# A minibinder against a dienelactone hydrolase domain-containing protein

Target, from the Elliptochloris clade: MAEFKQCCDPGTEWDGTPKGMVSSIAGLSAYLSKPENPLPGTPAIFLIHDVFGWELKNVRLFADKMAQQGFLTVVPDLFHNQAMKPMDWSKLPVFLAKFPVDKCLPEAKAVVKALREEHGASAVGAQGFCWGGKYAALLLAAGPDGTDAGVISHGSLLSEQDIKAIERPVWFQFSDNDKQIPKDFRLQIEEMLKTKPGCGSKFYEGQEHGWTMRGDEKDSGVAAAAADAFKGALEFFRARLGAK

Starting binder, 63 residues: SNVENIIQDFKLTIKIARDEKGVIITEEQAKEYIEELKENEDLTEEEIEEMYEEIMKHIKSLQ

Computed backbone of the complex, before any changes:
Amino acid sequence: MAEFKQCCDPGTEWDGTPKGMVSSIAGLSAYLSKPENPLPGTPAIFLIHDVFGWELKNVRLFADKMAQQGFLTVVPDLFHNQAMKPMDWSKLPVFLAKFPVDKCLPEAKAVVKALREEHGASAVGAQGFCWGGKYAALLLAAGPDGTDAGVISHGSLLSEQDIKAIERPVWFQFSDNDKQIPKDFRLQIEEMLKTKPGCGSKFYEGQEHGWTMRGDEKDSGVAAAAADAFKGALEFFRARLGAK
Amino acid sequence: SNVENIIQDFKLTIKIARDEKGVIITEEQAKEYIEELKENEDLTEEEIEEMYEEIMKHIKSLQ
Repeated sequence: MAEFKQCCDPGTEWDGTPKGMVSSIAGLSAYLSKPENPLPGTPAIFLIHDVFGWELKNVRLFADKMAQQGFLTVVPDLFHNQAMKPMDWSKLPVFLAKFPVDKCLPEAKAVVKALREEHGASAVGAQGFCWGGKYAALLLAAGPDGTDAGVISHGSLLSEQDIKAIERPVWFQFSDNDKQIPKDFRLQIEEMLKTKPGCGSKFYEGQEHGWTMRGDEKDSGVAAAAADAFKGALEFFRARLGAK
Repeated sequence: SNVENIIQDFKLTIKIARDEKGVIITEEQAKEYIEELKENEDLTEEEIEEMYEEIMKHIKSLQ
């Protein structure tokens, strides 16, 4: 099973059909999901995709669930339709080198700006998964150009300096035995968050990197942990962005 | 571009591929990847040379 997962695996495809629409934001292709009857100033959530990109069914279903809870939710394509299909892990270094912070952070900031100015969002949060977690952190350090709150789910490529620079509320969701955030670094992050107002985290014992987005819904333990992570993110955004 | 961040991410993802997926990126593959970046990115010749030195050192340290 593990070898099969390595070879072909964007994770387990969830049941359901995406109900939002393909559109654009800040010049990027984007999946957009809206509350049924949005009020003026509906707060927005920027979902920052993992290495599998914005077309993954699961991230679109995740966006729909957030929209059903009252958030204008968007999944912009930060890979410009170049996500690897199928994934070739041996090429990940050269692939991600084509999407450096100097390119992607300005684009992420432009999305936040468009949500505020073109979509009228009263507040903007971001939730980043794996690769996208780096950008959720960087946006929380970007002052007026950044987000008001963020959730980082099994983040990747994070440095101590990225965490230190966070200026706005963050909620971390840590997997177990995650080599991308080793135990010592996780404990360091947890300690650093204690001095940052409105910040916190939850550690999900037994859950693997990616469980919140790519976990097998037919495994009851994984499903329960993913549902808890969704609920935790939702409650955090409700508290910080003011939506119902 | 900030070549130091690119080099760091490159090193981390080589290690991730090995440690999490059992995929070994060889010196020959890394050279091909760096040449691909040279053709497609705004990196100077000096930045490419730095990348070669740092990435090859990193791969050797993982052996």

The site centered on a helical stretch of the target from W89 to K98, where L92, P93, V94 and A97 offered a nonpolar surface. The binder's first two helices and their connecting loop covered this stretch, and helix 1 also reached target loop residues L157, K179 and Q180.

All structures and binding outcomes described here were computed, not measured. Each step edited the best design so far, called the reference.

## Step 1: N2P, K21N, E36D, L37F

With N2P, K21N, E36D and L37F, predicted affinity fell sharply. Binder K21 had contacted target Q6 and W89, E36 had formed a salt bridge with target K98, and L37 had rested on target V94 and A97. The variant could not be placed reliably, leaving the cause unresolved.

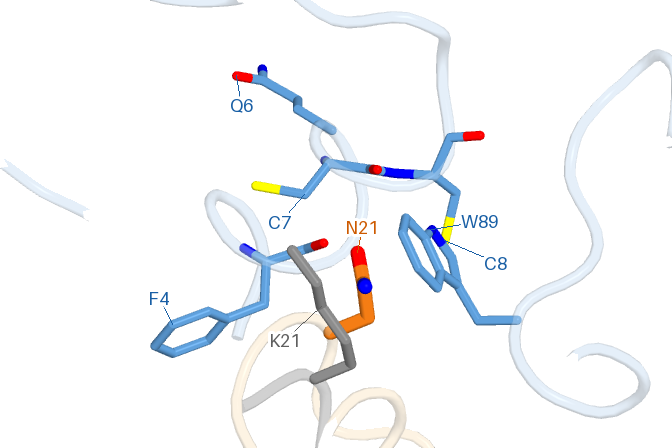
K21N near target Q6 and W89, with the old side chain gray, the new one orange and target residues blue. Dashes in these pictures mark polar contacts in a single prediction; some don't hold up in repeat predictions, and the text doesn't count them.

## Step 2: S1D, Y33F, L37V, E41A

S1D, Y33F, L37V and E41A left predicted affinity about level, and the reference stood. Lacking a hydroxyl, binder F33 lost the hydrogen bond to the backbone of target S90 and met target P93 and A97 in a shifted pose. The smaller binder V37 only grazed target A97. New packing may have offset the losses.

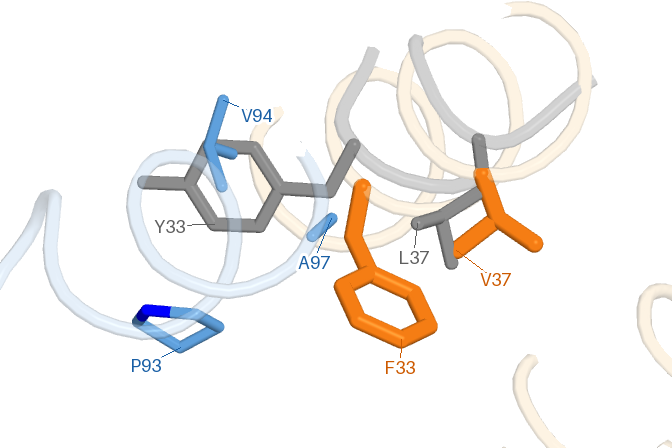
Y33F and L37V beside target P93, V94 and A97, with the old binder overlaid on the new pose.

## Step 3: R18K, E20D, Y33F, I55V

R18K, E20D, Y33F and I55V made the modelled interaction much weaker. Binder D20 formed a salt bridge with target K179 but gave up target Q180, and F33 again lacked the backbone hydrogen bond. As the pose shifted, binder E36 lost target V94 and K98, which may help explain the difference from step 2. Binder positions 18 and 55 made no steady contact.

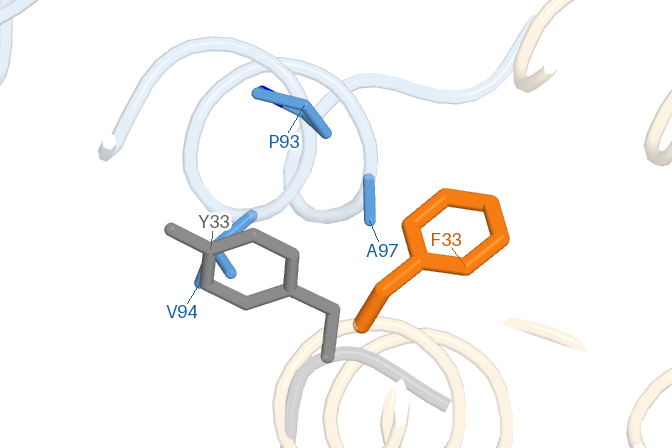
Y33F near target P93, V94 and A97, with the old binder superimposed on the new pose.

## Step 4: I14P

I14P alone was computed to be strongly unfavorable. Binder I14 had lain against target P93, and no dependable pose remained. Proline cannot donate a backbone hydrogen bond, so it probably disturbed helix 1.

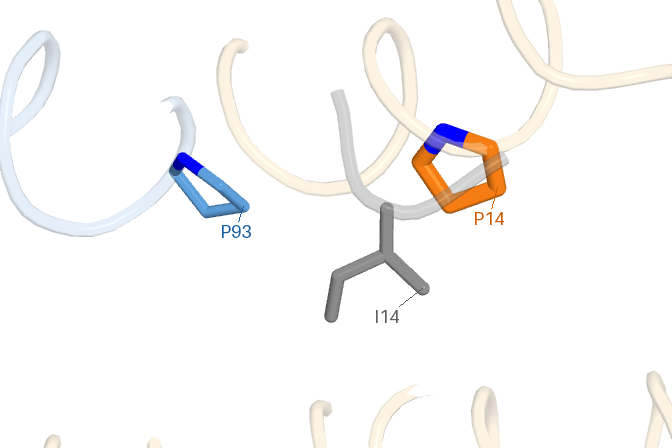
I14P beside target P93, with the variant overlaid on the earlier pose.

## Step 5: L12M, K21R, V23N, E36I

Predicted affinity was far lower after L12M, K21R, V23N and E36I, and the binder's placement became uncertain. V23N made a loop residue polar where it had touched target W89 and S90, while E36I removed the charge paired with target K98. Either could have contributed, but neither was tested alone.

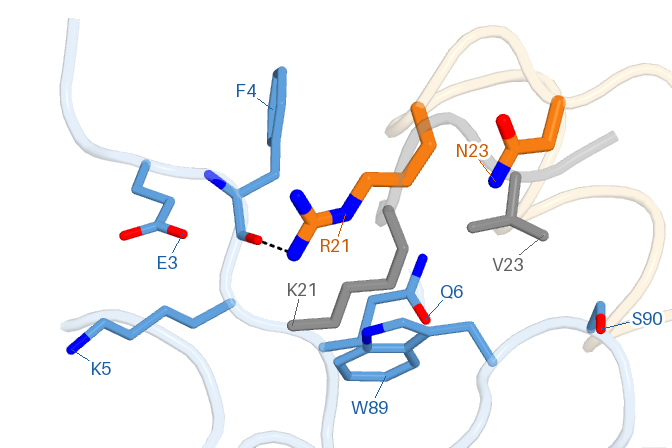
K21R and V23N near target Q6, W89 and S90.

## Step 6: N2L

The single edit N2L lowered predicted affinity greatly. Both side chains touched target D102, so the contacts did not explain the result. Leucine may be a poorer neighbor for a carboxylate than asparagine.

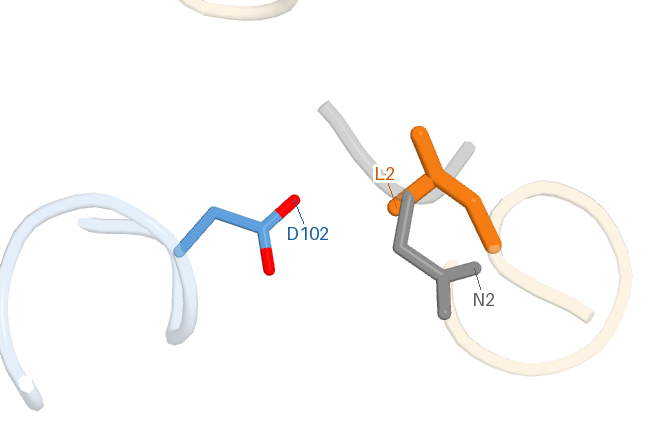
N2L beside target D102.

## Step 7: Q8R

With Q8R, predicted affinity rose sharply, and the variant became the reference. Binder Q8, in helix 1, had no lasting target contact. Arginine hydrogen-bonded to the backbone of target L157 and L158 and lay against S159. Its long reach and ability to donate hydrogen bonds to backbone carbonyls apparently outweighed repulsion from nearby target K134.

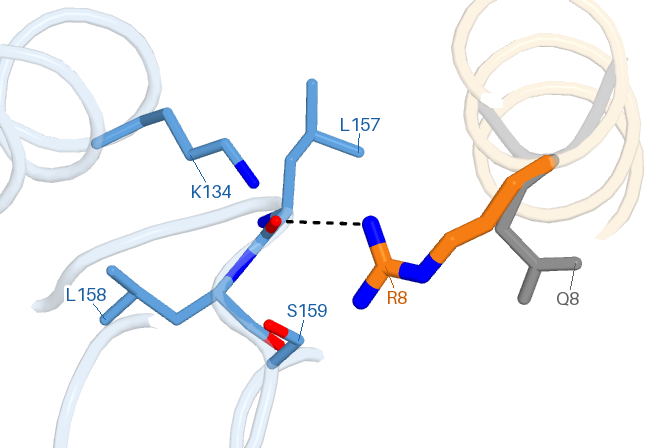
Q8R among target K134, L157, L158 and S159.

## Step 8: R8E, D9E, E20G, V23Q

The modelled interaction became much weaker with R8E, D9E, E20G and V23Q. No trustworthy pose emerged. Glutamate could not donate the hydrogen bonds of binder R8, and glycine removed the side chain that had bonded to target Q180, perhaps loosening helix 1 too.

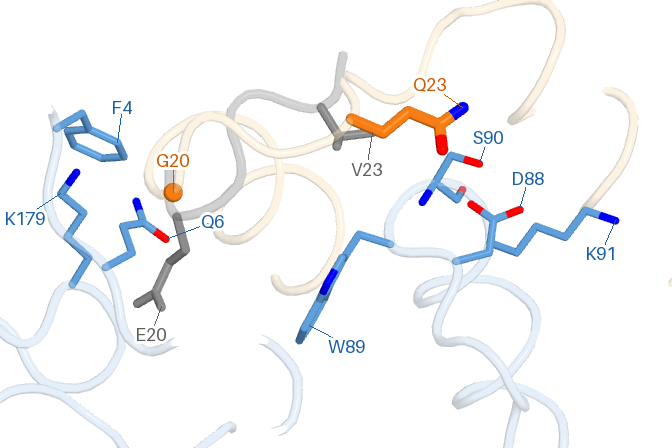
E20G and V23Q near target W89, S90 and K179, with the variant placed on the earlier pose.

## Step 9: A17L, E20D, E36D, E41A

A17L, E20D, E36D and E41A gave higher predicted affinity and were carried into the new reference. Binder A17 had only brushed target W89, whereas leucine packed against both W89 and P93. Binder D20 touched target K179 instead of Q180, D36 kept the salt bridge to target K98, and E41A removed marginal contacts. Better nonpolar filling by L17 is a plausible explanation, although no variant isolated it.

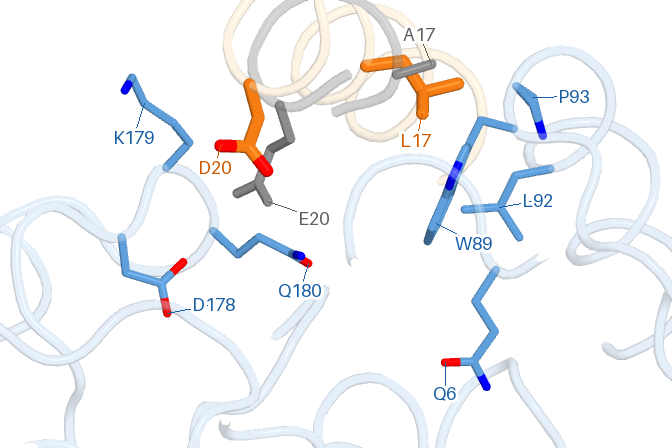
E20D and A17L near target W89, P93, K179 and Q180.

## Step 10: Q29L

Q29L was computed to be unfavorable. In helix 2, leucine reached target K91, P93 and V94, where glutamine had merely skimmed S90. However, the pose shifted: binder R8 lost its hydrogen bond to target L157, and binder I6 and F10 left target P100 and V94, respectively. The local gain seems to have cost more elsewhere.

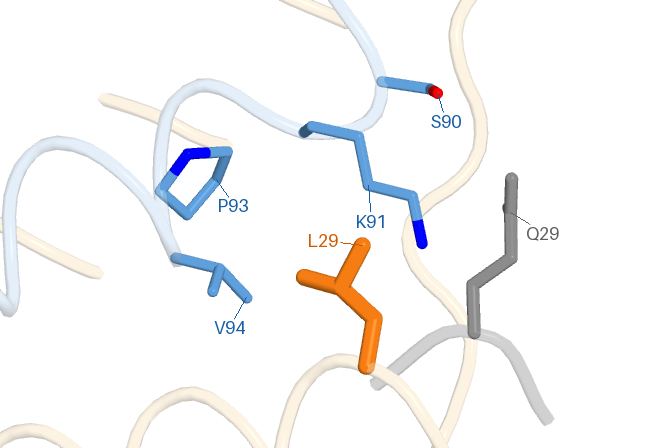
Q29L beside target S90, K91, P93 and V94.

## Step 11: S1E, F10L, D20Q, D36S

After S1E, F10L, D20Q and D36S, predicted affinity fell steeply. Binder F10 had spanned target P93, V94 and A97, but leucine scarcely reached P93. Binder S36 traded the salt bridge for a hydrogen bond to the backbone of target V94, and binder R8 lost its backbone bonds as the pose moved. New contacts from binder E1 to target V101 and D102 evidently did not compensate.

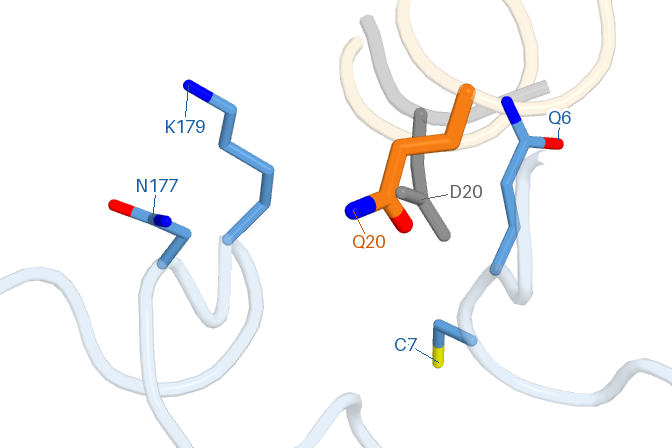
D20Q near target Q6, N177 and K179.

## Step 12: R8Q, I14T, Y33F, I59V

Together, R8Q, I14T, Y33F and I59V greatly weakened the modelled interaction. Reverting binder R8 removed its contacts with target L157 through S159, a likely cost given step 7. In the altered pose, binder T14 hardly met target P93, and F33 had no hydrogen bond to target S90.

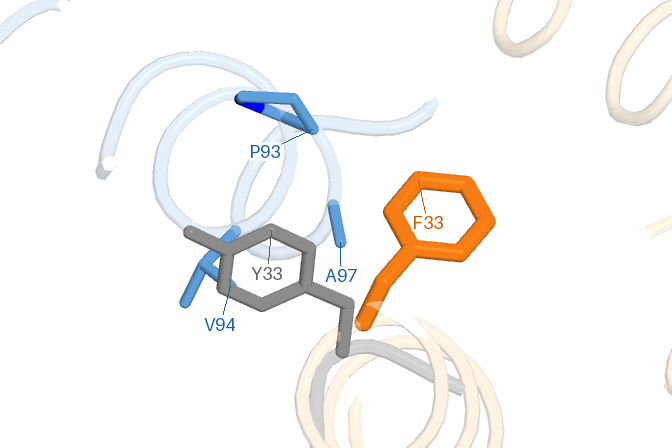
Y33F beside target P93, V94 and A97, with the old binder aligned to the new pose.

## Step 13: S1A, F10I, Y33M, L37M

S1A, F10I, Y33M and L37M were computed to be highly unfavorable. Binder I10 retained only target A97, M33 lost target S90 and K91, and M37 lost target K98. Replacing both aromatic rings may have left the target helix less well covered.

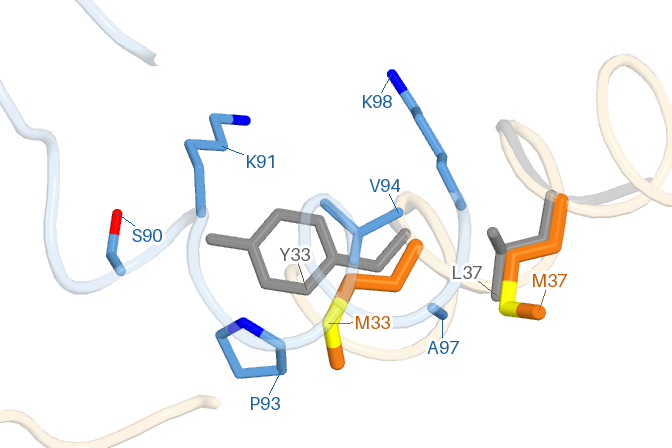
Y33M and L37M near target S90, P93, V94, A97 and K98.

## Step 14: R8M, L12Q, Q29L, D36G

Predicted affinity was lower with R8M, L12Q, Q29L and D36G. The pose shifted, binder M8 made no steady contact, and G36 could not pair with target K98. Binder Q12 stayed against target L157 and added a hydrogen bond to the backbone of target Q180, possibly softening the loss.

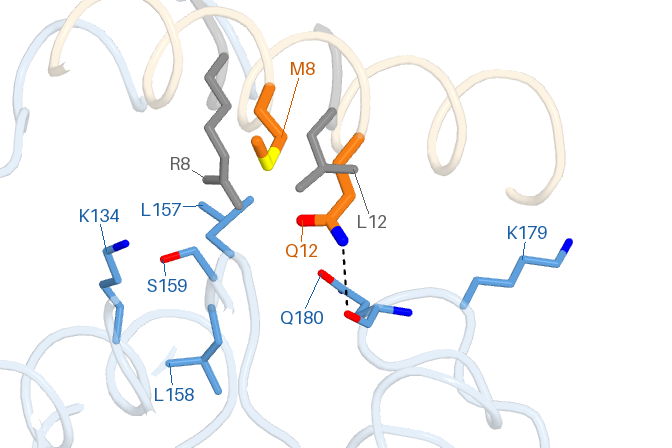
R8M and L12Q near target L157, L158, S159 and Q180.

## Step 15: R8V, L17F, D20E, I25V

R8V, L17F, D20E and I25V brought a large fall in predicted affinity. Valine could not supply the hydrogen bonds of binder R8, and phenylalanine may have crowded target W89 and P93. Without a reliable pose, both explanations remained tentative.

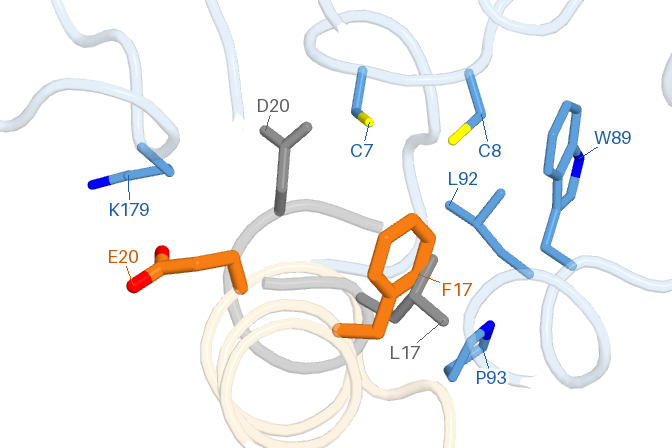
L17F and D20E near target W89, P93 and K179.

## The resulting design

The best design came from step 9. It carried Q8R, A17L, E20D, E36D and E41A, and had a confidently modelled interface with far higher predicted affinity than the start.

Final binder: SNVENIIRDFKLTIKILRDDKGVIITEEQAKEYIEDLKENADLTEEEIEEMYEEIMKHIKSLQ

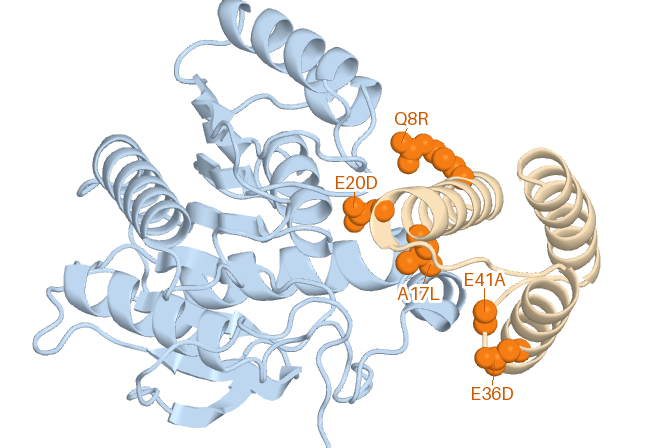
The final complex, with the target pale blue, the binder pale orange and side chains that differ from the start as orange spheres.

## What this target wants from a binder

The predictions most clearly favored arginine at binder position 8, bonding to the backbone of target L157 and L158. They also favored nonpolar coverage of target W89, P93, V94 and A97 by binder F10, I14, L17 and L37, though that evidence came mostly from combined edits. The best design kept binder Y33 bonded to target S90, and an acid at binder position 36, where either glutamate or aspartate could pair with target K98.

The predictions disfavored proline within helix 1, leucine at binder position 2, and every combination that replaced R8. They also argued against extra packing that shifts the binder off its existing contacts, as leucine at position 29 appeared to do.